# Antibody Fv mutations against an actinomycete acylphosphatase

The target was acylphosphatase from Actinomycetes: MADQSADRPAPSRGCTTGRLLRVSGRVQGVFFRASTQSEAEDLSLTGWVRNTDQGDVEVLIGGQGPAVDALIRWCHRGPEKARVDHVDERGATDEELASLPASGFEIRR

Starting Fv, with heavy (HC) and light (LC) chains each numbered sequentially: VH: EVQLQQSGADLVKPGASVKLSCTASGFTFEDYTMHWVKQRPEQGLEWIGRILPAFGFIKYDPKFQGKATITTDTSSNTAYLQLSSLTSEDTAVYYCASREAGRHNYIDYWGQGTSVTVSS VL: DIQMTQSPASLSASVGETVTITCRASGNIILLSAWYQQKQGKSPQLLVYSNDNLKDGVPSRFSGSGSGTQYSLKINSLQPEDFGSYYCQHYGGQSKTFGGGTKLEIK

Structure prediction before any mutation:
């Protein structure tokens, strides 16, 4: 059972904050995944972005808290041709945190 | 109006170092990624690297690791490119360029370029 | 690590003609690309971003397209001011790689 309320501040520099997003709207077929990767790389974030079968975009984000927040704000806007209707976000589970790539931001599926 | 003003041309000797500057105006410096691009006539444009001043995040193209050092001074809205151990291969025009981080993913503004000539 | 192979390296065309410049990316098929124009003695200027979005103020005779590993810039009804060099760029990953360039000369 994931405890989504149990996140605590990292005690030192470089600690990873993890968030999972589900982005809904007209968000597939508009280069959302590639654009998310580009922003995430500039923010030195790790994680991945994928299209879901339900037409959403799902994003797992790890990195420094303020940089994670910056990518989330970008996801509310999306690339020029996207229409973002909603962004669901939650804390990443321990399993999701452990699964983050060591470096870089991946496009999946 | 966004403007990137670069330092003047440099004539330098092989083995020396040079430090180029790029001063930004017309935007909040910390909100933009600052890029450096090399142009030799025969090779076109080569991306050197970028820095995001708000976080101090720096990335280099592997070809420029050890050659180039990118820094910033946020109090003067200035980005710097230092090139070390100069050779004739470093003779080029160097551009700074910027894009607004978190808003769009493309380089939108370019400085006028700084010519560096390495000769003995 | 993405390489952009741009073609042709040079191109001559008459005013009023339509030309197409292409870039092929090595590796991953989901890319962001841009196109830049550089007039002699000037800095590059953005024409197209995110594969097919025209930068505000760029004439509508320019258009970008592409998906997968191939990307194109099309210039309809060439004008004398379109003379110059054109570069594609991949900017969606860690490295922001440019193509080799195309010199467009107007006959």
């Amino acid at each position: 059972m994931a405890d989504q309320s149990a996140d605590r501040p990292a005690p030192s520099r470089g600690c990873t904050t993890g968030r999972l997003l589900r982005v809904s709207g007209r968000v597939q077929g508009v280069f959302f995944r590639a654009s998310t990767q580009s922003e995430a790389e500039d923010l030195s974030l790790t994680g991945w972005v994928r299209n879901t079968d339900q037409g959403d975009v799902e994003v797992l984000i790890g990195g420094q808290g303020p940089a994670v927040d910056a990518l989330i704000r970008w996801c509310h806007r999306g690339p020029e041709k996207a229409r973002v209707d909603h962004v669901d976000e939650r804390g990443a589970t321990d399993e999701e945190l452990a699964s983050l790539p060591a470096s870089g931001f991946e496009i999946r599926r | 109006e966004v403007q990137l003003q670069q330092s003047g041309a440099d004539l330098v000797k092989p083995g020396a170092s040079v430090k180029l500057s790029c001063t930004a105006s017309g935007f909040t410096f910390e909100d933009y990624t600052m890029h450096w691009v090399k142009q030799r006539p025969e090779q076109g444009l080569e991306w050197i690297g970028r820095i995001l001043p708000a976080f101090g995040f720096i990335k280099y193209d592997p070809k420029f690791q050890g050659k180039a050092t990118i820094t910033t001074d946020t109090s003067s809205n200035t980005a710097y490119l230092q090139l070390s151990s100069l050779t004739s291969e470093d003779t080029a025009v160097y551009y700074c360029a910027s894009r607004e981080a978190g808003r769009h993913n493309y380089i939108d503004y370019w400085g006028q370029g700084t010519s560096v000539t390495v000769s003995s | 690590d993405i390489q952009m192979t741009q073609s042709p390296a040079s191109l001559s065309a008459s005013v009023g003609e339509t030309v197409t410049i292409t870039c092929r990316a090595s590796g991953n098929i989901i890319l962001l690309s841009a196109w830049y124009q550089q007039k002699q003695g000037k800095s590059p200027q953005l024409l197209v971003y995110s594969n097919d979005n025209l930068k505000d103020g760029v004439p509508s005779r320019f258009s970008g397209s592409g998906s997968g590993t191939q990307y194109s810039l099309k210039i309809n009804s060439l004008q004398p001011e379109d003379f110059g060099s054109y570069y594609c760029q991949h900017y969606g990953g860690q490295s922001k790689t440019f193509g080799g360039g195309t010199k467009l000369e107007i006959k």

All structures and outcomes here were predicted by computation, not measured experimentally.

## 1. HC Phe55 to Leu

HC Phe55, in CDR-H2, rested against target Leu43, Pro66 and Ala67. The mutation to Leu weakened predicted binding relative to the starting design, which was kept. Leucine reached only Ala67, suggesting that this hydrophobic patch needed the breadth of a ring.

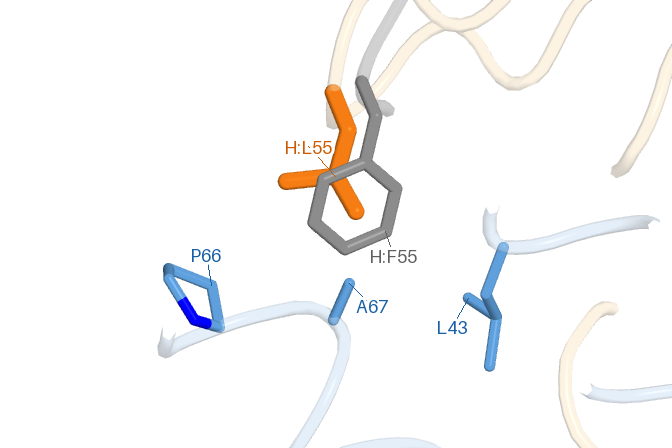
HC Phe55 to Leu beside target Leu43, Pro66 and Ala67, with the old side chain gray, the new one orange and target residues blue. Dashes in these pictures mark polar contacts in a single prediction; the text follows the consensus of the predictions, so the two can differ.

## 2. HC Asn105 to Thr

HC Asn105, in CDR-H3, touched target Ser38 and Glu39 and hydrogen-bonded to the latter. With Thr in its place, the binder was predicted to hold the target more tightly, and this became the best design so far. Threonine made no lasting target contact, so the contacts did not explain the gain.

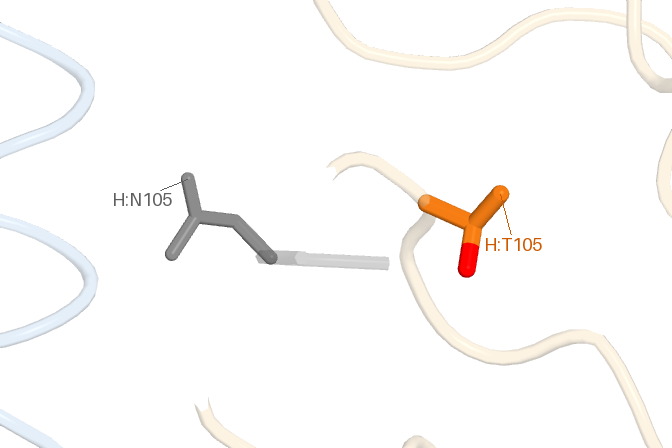
HC Asn105 to Thr, with the old binder overlaid on the new pose and no target residue near enough to draw.

## 3. LC Gly92 to Leu

LC Gly92, in CDR-L3, formed a backbone-to-backbone hydrogen bond with target Ser38. Set against the best design so far, the Leu candidate was far inferior in predicted binding and was dropped. No reliable pose emerged. Glycine probably allowed a close approach to the target helix that a side chain obstructed.

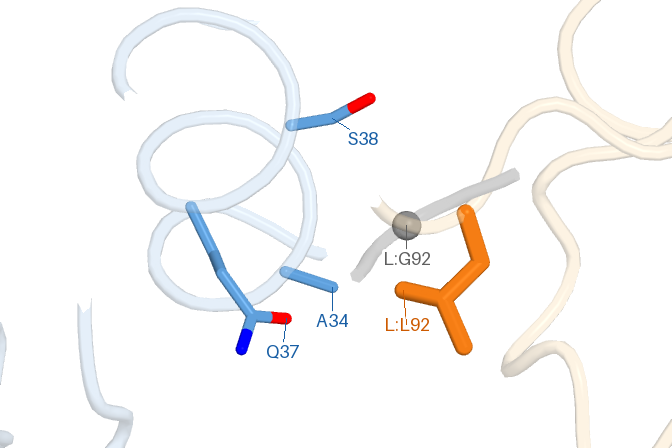
LC Gly92 to Leu near target Ala34, Gln37 and Ser38.

## 4. HC Gly102 to Asn

The backbone of HC Gly102, in CDR-H3, hydrogen-bonded to target Arg77. With Asn there, predicted binding fell steeply, and glycine stayed. The complex could not be modelled with confidence; the loop may have needed glycine's small size or unusual backbone freedom.

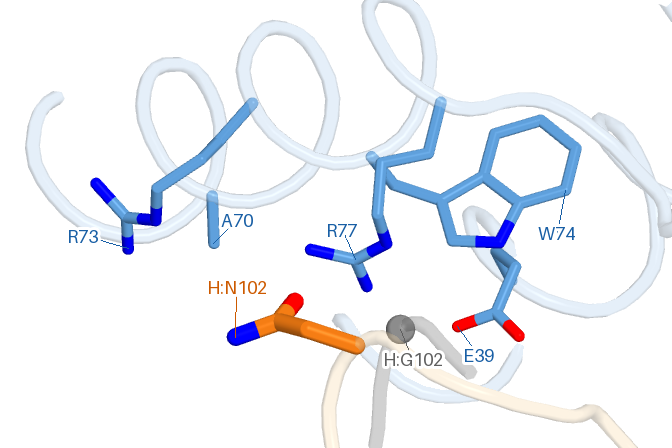
HC Gly102 to Asn near target Glu39, Trp74 and Arg77.

## 5. HC Phe55 to Trp and HC Phe57 to Asn

HC Phe55 covered target Leu43, Pro66 and Ala67, while HC Phe57 lay against Leu43, Ser44, Gln64 and Ala67. The paired mutations greatly weakened predicted binding and were discarded. The pose was uncertain. Tryptophan may have been too bulky, or asparagine too small and polar for this largely nonpolar surface.

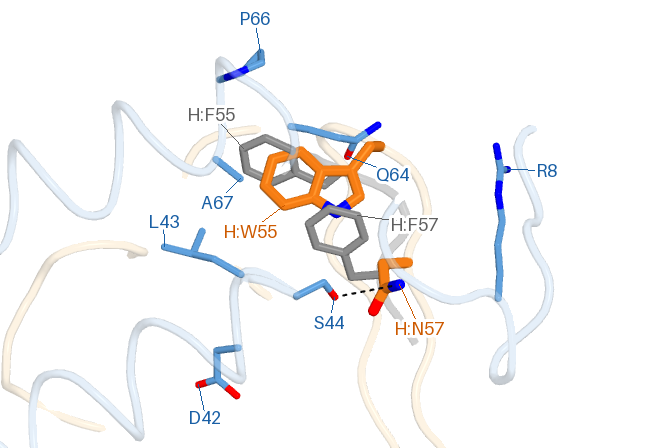
HC Phe55 to Trp and HC Phe57 to Asn near target Leu43, Ser44, Gln64, Pro66 and Ala67.

## 6. LC Ile30 to Glu, LC Gly93 to Tyr and LC Lys96 to Arg

LC Ile30, in CDR-L1, grazed target Ala34, Gln37 and Ile107. In CDR-L3, LC Gly93 brushed Gln37 and Glu41, and LC Lys96 only just reached Asp42. With all three mutations, the binder was predicted to bind much more loosely, so none was retained. Without a trustworthy pose, the loss could not be traced to any one.

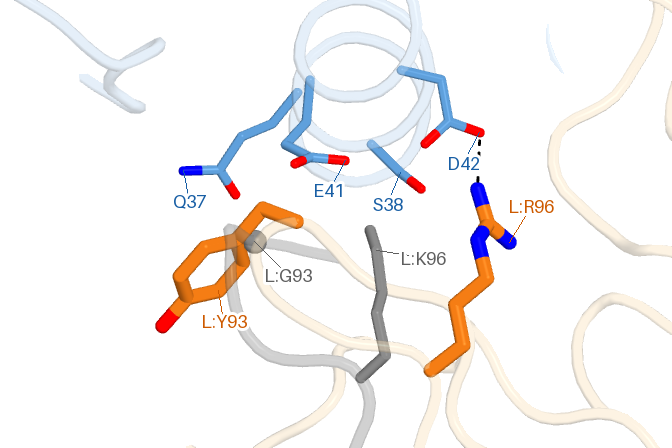
LC Gly93 to Tyr and LC Lys96 to Arg near target Gln37, Ser38, Glu41 and Asp42.

## 7. LC Asn53 to Arg and LC Gln94 to Gly

LC Asn53, in CDR-L2, hydrogen-bonded to target Lys81, and LC Gln94, in CDR-L3, leaned on Glu41. This candidate's predicted binding was far inferior to that of the best design so far, which stood. Arginine set a positive charge against Lys81, glycine scarcely reached Glu41, and HC His104 left target Pro79 and Glu80. Repulsion and lost packing could both have contributed.

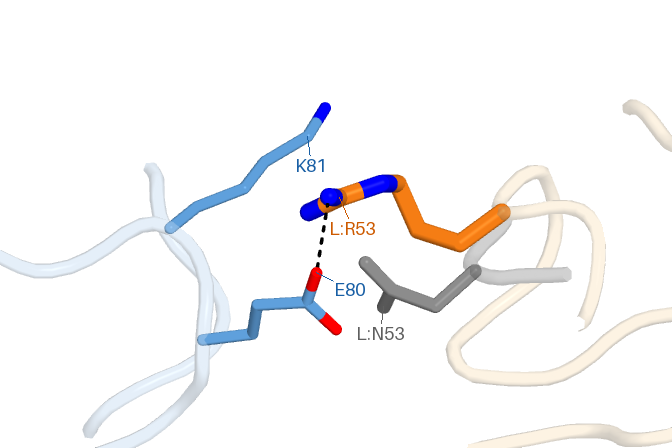
LC Asn53 to Arg near target Glu80 and Lys81.

## 8. LC Asn51 to Glu and LC Gly92 to Ser

LC Asn51, in CDR-L2, touched target Phe31, and LC Gly92 had its backbone bond to Ser38. Predicted binding went down, and the pair was rejected. Glutamate still touched Phe31, but serine lost the backbone bond. LC Tyr49 also lost a hydrogen bond to target Glu80, and HC His104 left Pro79 and Glu80. Even a small side chain at LC 92 may have been disruptive, although it was not tested alone.

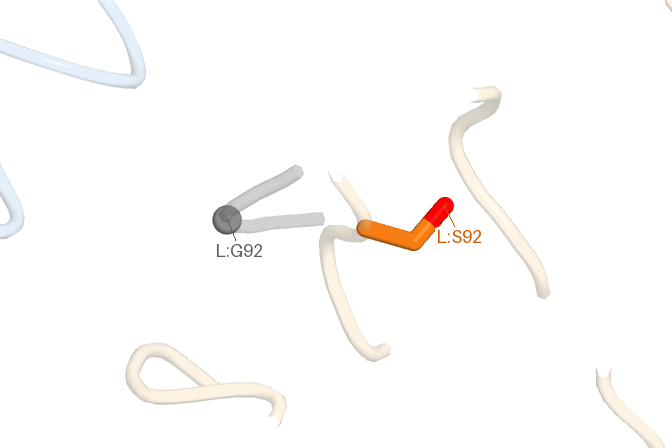
LC Gly92 to Ser, with the old binder superposed on the new pose and no target residue within drawing range.

## 9. HC Arg99 to Tyr and LC Lys96 to Arg

HC Arg99, in CDR-H3, formed salt bridges with target Glu39 and Asp42, while LC Lys96 made only marginal contact with Asp42. Together the mutations improved predicted binding, giving a new best design so far.

Tyrosine hydrogen-bonded to Asp42, and the LC arginine formed a salt bridge with it. HC Thr105 now met target Ser38 and Glu39, hydrogen-bonding to Ser38. Arginine's broad guanidinium group suits a carboxylate, and supplying it from the light chain may have worked better, but neither mutation was isolated.

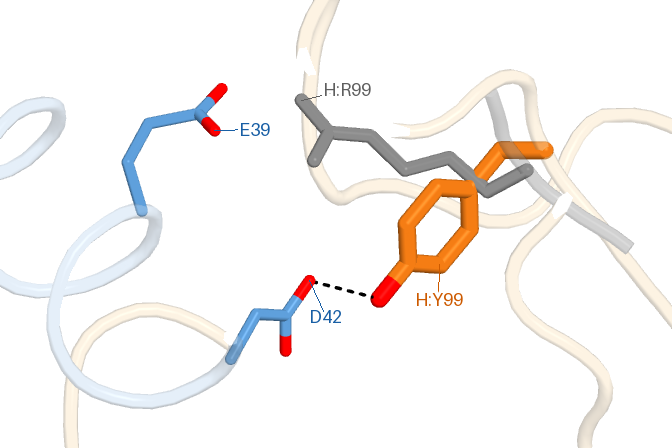
HC Arg99 to Tyr near target Glu39 and Asp42.

## 10. HC Ala101 to Leu

HC Ala101, in CDR-H3, had no persistent target contact. With Leu installed, the binder was expected to bind more loosely, and alanine was kept. Yet leucine reached target Leu43, as did HC Leu52, and HC Lys59 gained a salt bridge with Glu41. These added contacts did not account for the decline.

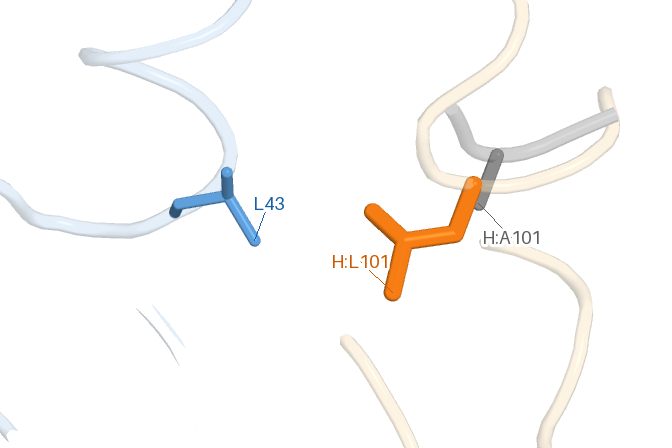
HC Ala101 to Leu beside target Leu43.

## 11. LC Tyr91 to Ser and LC Gly92 to Pro

In CDR-L3, the backbone of LC Tyr91 hydrogen-bonded to target Ser38, and LC Gly92 now lightly touched Ala34, Gln37 and Ser38. Compared with the best design so far, the candidate was far inferior in predicted binding and was set aside. Serine bonded to Ser38 and proline met Gln37, but LC Gln94 lost its packing against Glu41. Every candidate replacing Gly92 had fared worse, suggesting a need for glycine, though losing the tyrosine ring may also have mattered.

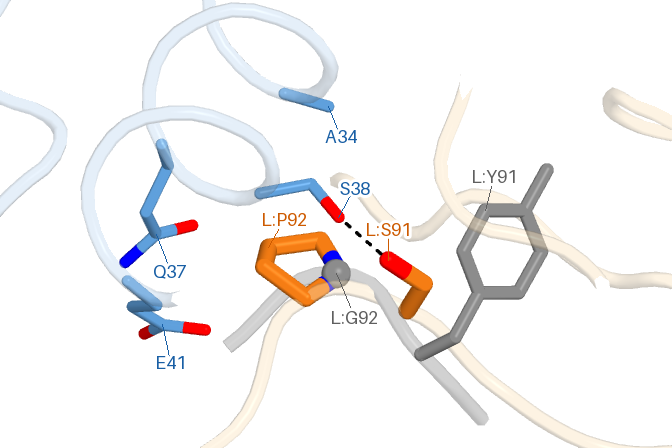
LC Tyr91 to Ser and LC Gly92 to Pro near target Ala34, Gln37, Ser38 and Glu41.

## 12. HC Leu52 to Val and LC Leu31 to Gly

HC Leu52, in CDR-H2, skimmed target Asp42 and Leu43; LC Leu31, in CDR-L1, had no regular partner. Predicted binding went up, and both mutations entered the best design so far. Valine settled against Asp42, glycine brushed Ala34, and HC Arg50 and HC Lys59 gained salt bridges with Glu41. Trimming one or both leucines may have let the binder sit more snugly against the helix.

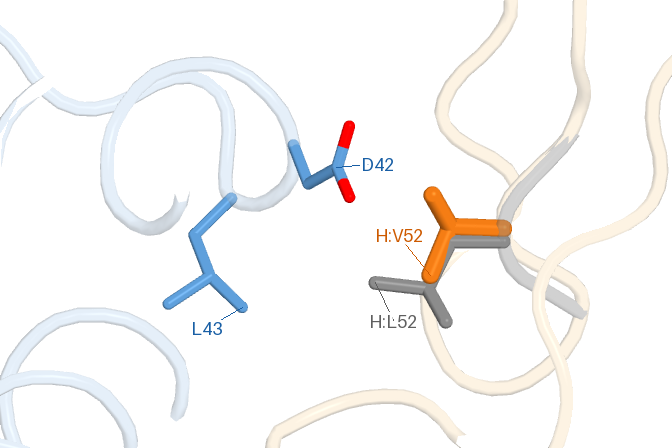
HC Leu52 to Val near target Asp42 and Leu43.

## 13. HC Arg50 to Gln and LC Tyr49 to Met

HC Arg50, in CDR-H2, formed salt bridges with target Glu41 and Asp42 and bonded to the Glu41 backbone. LC Tyr49, a framework residue, lay against Glu80. The mutations weakened predicted binding and were not kept. Neutral glutamine offered only a hydrogen bond to Asp42, methionine lost hold of Glu80, and HC Lys59 lost its bridge to Glu41. Poorer charge pairing was a plausible cause, alongside the lost ring.

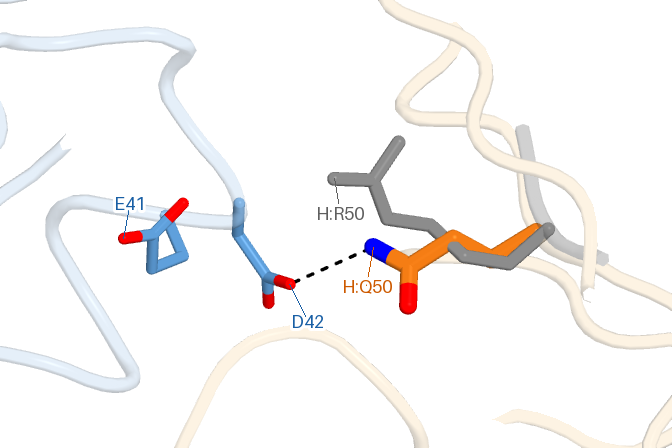
HC Arg50 to Gln near target Glu41 and Asp42.

## 14. HC Ala101 to Leu, LC Ile30 to Glu and LC Gly93 to Tyr

HC Ala101 still lacked a stable contact, LC Ile30 touched target Ile107, and LC Gly93 grazed Gln37 and Glu41. Once all three were replaced, the binder was predicted to bind more tightly and became the best design so far.

Leucine met target Leu43 and glutamate met Ala34. Tyrosine spread across Gln37, Glu41 and Phe105 and hydrogen-bonded to the Phe105 backbone, a role suited to a ring with a polar tip. HC Arg50 gave up its bonds to Glu41, and HC Phe55 left Leu43. All three mutations had appeared in losing candidates, so their value apparently depended on the surrounding residues, and none could take sole credit.

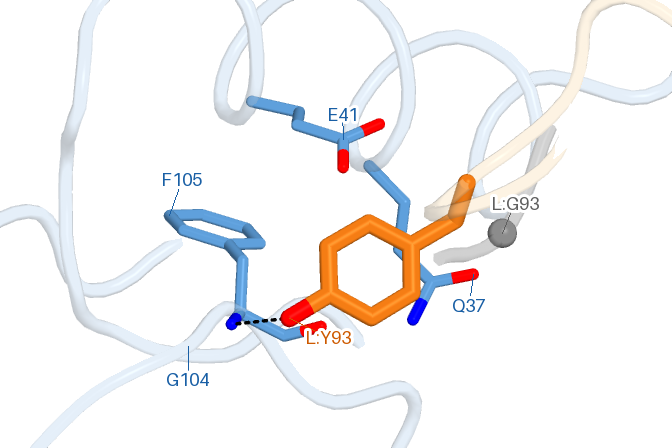
LC Gly93 to Tyr near target Gln37, Glu41, Gly104 and Phe105.

## 15. HC Asp31 to Ala

HC Asp31, in CDR-H1, made no sustained target contact. The Ala candidate was about level with the best design so far in predicted binding and was not adopted. Alanine made no such contact either, consistent with a position outside the interface.

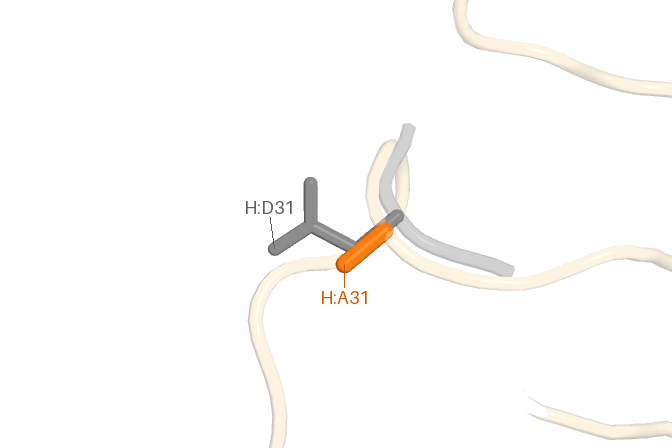
HC Asp31 to Ala, with no target residue close enough to show.

## 16. HC Thr33 to Arg and HC Gly56 to Asp

HC Thr33, in CDR-H1, only brushed target Asp42, and HC Gly56, in CDR-H2, had no settled contact. Predicted binding dropped sharply, and both mutations were discarded. Arginine formed salt bridges with target Glu39 and Asp42, and aspartate with Arg8. However, HC Lys59 lost Glu41, and HC Phe57 exchanged Gln64 for Pro9 and Ala10. The new charge pairs may have come at the cost of a well-seated CDR-H2.

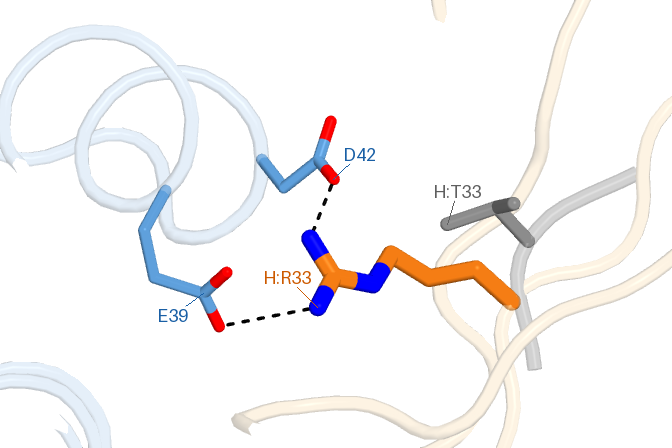
HC Thr33 to Arg near target Glu39 and Asp42.

## 17. HC Asp31 to Ala and LC Gln94 to Ser

HC Asp31 lay clear of the target, while LC Gln94 hydrogen-bonded to target Glu41 through its own backbone. Predicted binding was essentially unchanged, and the best design so far remained. Alanine stayed out of contact and serine preserved the backbone bond, which probably did not require glutamine's side chain.

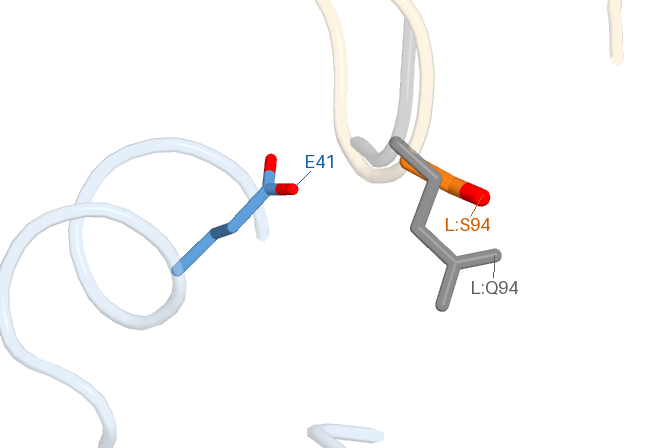
LC Gln94 to Ser beside target Glu41.

## The final design and what the target favored

Candidate 14 was the best overall, with a confidently modelled interface and far better predicted binding than the start. It carried HC Val52, Tyr99, Leu101 and Thr105, and LC Glu30, Gly31, Tyr93 and Arg96.

Final sequence: VH: EVQLQQSGADLVKPGASVKLSCTASGFTFEDYTMHWVKQRPEQGLEWIGRIVPAFGFIKYDPKFQGKATITTDTSSNTAYLQLSSLTSEDTAVYYCASYELGRHTYIDYWGQGTSVTVSS VL: DIQMTQSPASLSASVGETVTITCRASGNIEGLSAWYQQKQGKSPQLLVYSNDNLKDGVPSRFSGSGSGTQYSLKINSLQPEDFGSYYCQHYGYQSRTFGGGTKLEIK

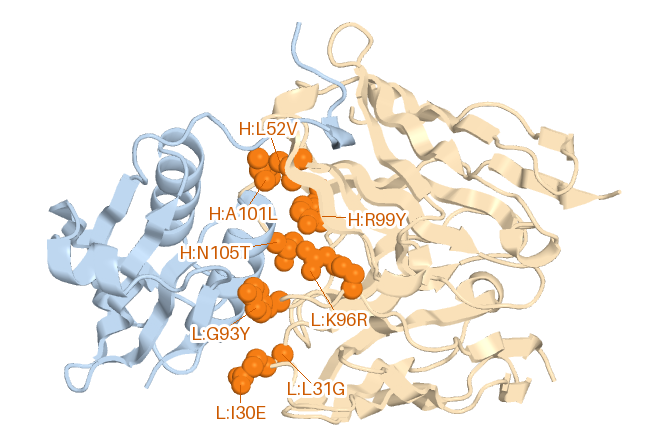
The final complex, with the target pale blue, the binder pale orange and side chains differing from the start as orange spheres.

The predictions favored a binder built around the target helix spanning Ala34 to Leu43. Its acidic Glu41 and Asp42 suited positive charges at HC Arg50, HC Lys59 and LC Arg96, supported by a hydrogen bond from HC Tyr99. Target Ser38 took hydrogen bonds from HC Thr105 and the LC Tyr91 backbone.

Beside this polar center, the models favored phenylalanines at HC 55 and 57 over the target patch around Leu43, Gln64 and Pro66. The best combination also placed HC Leu101 on target Leu43 and LC Tyr93 between the helix and target Phe105. At the edge, LC Tyr49 and LC Ser50 met target Glu80, and LC Asp52 paired with Lys81.

The predictions argued against replacing LC Gly92 or HC Gly102 and against shrinking HC Phe55. Less certainly, since the mutations came in pairs, they disfavored neutralizing HC Arg50, placing positive charge beside target Lys81, and adding salt bridges at the expense of existing contacts.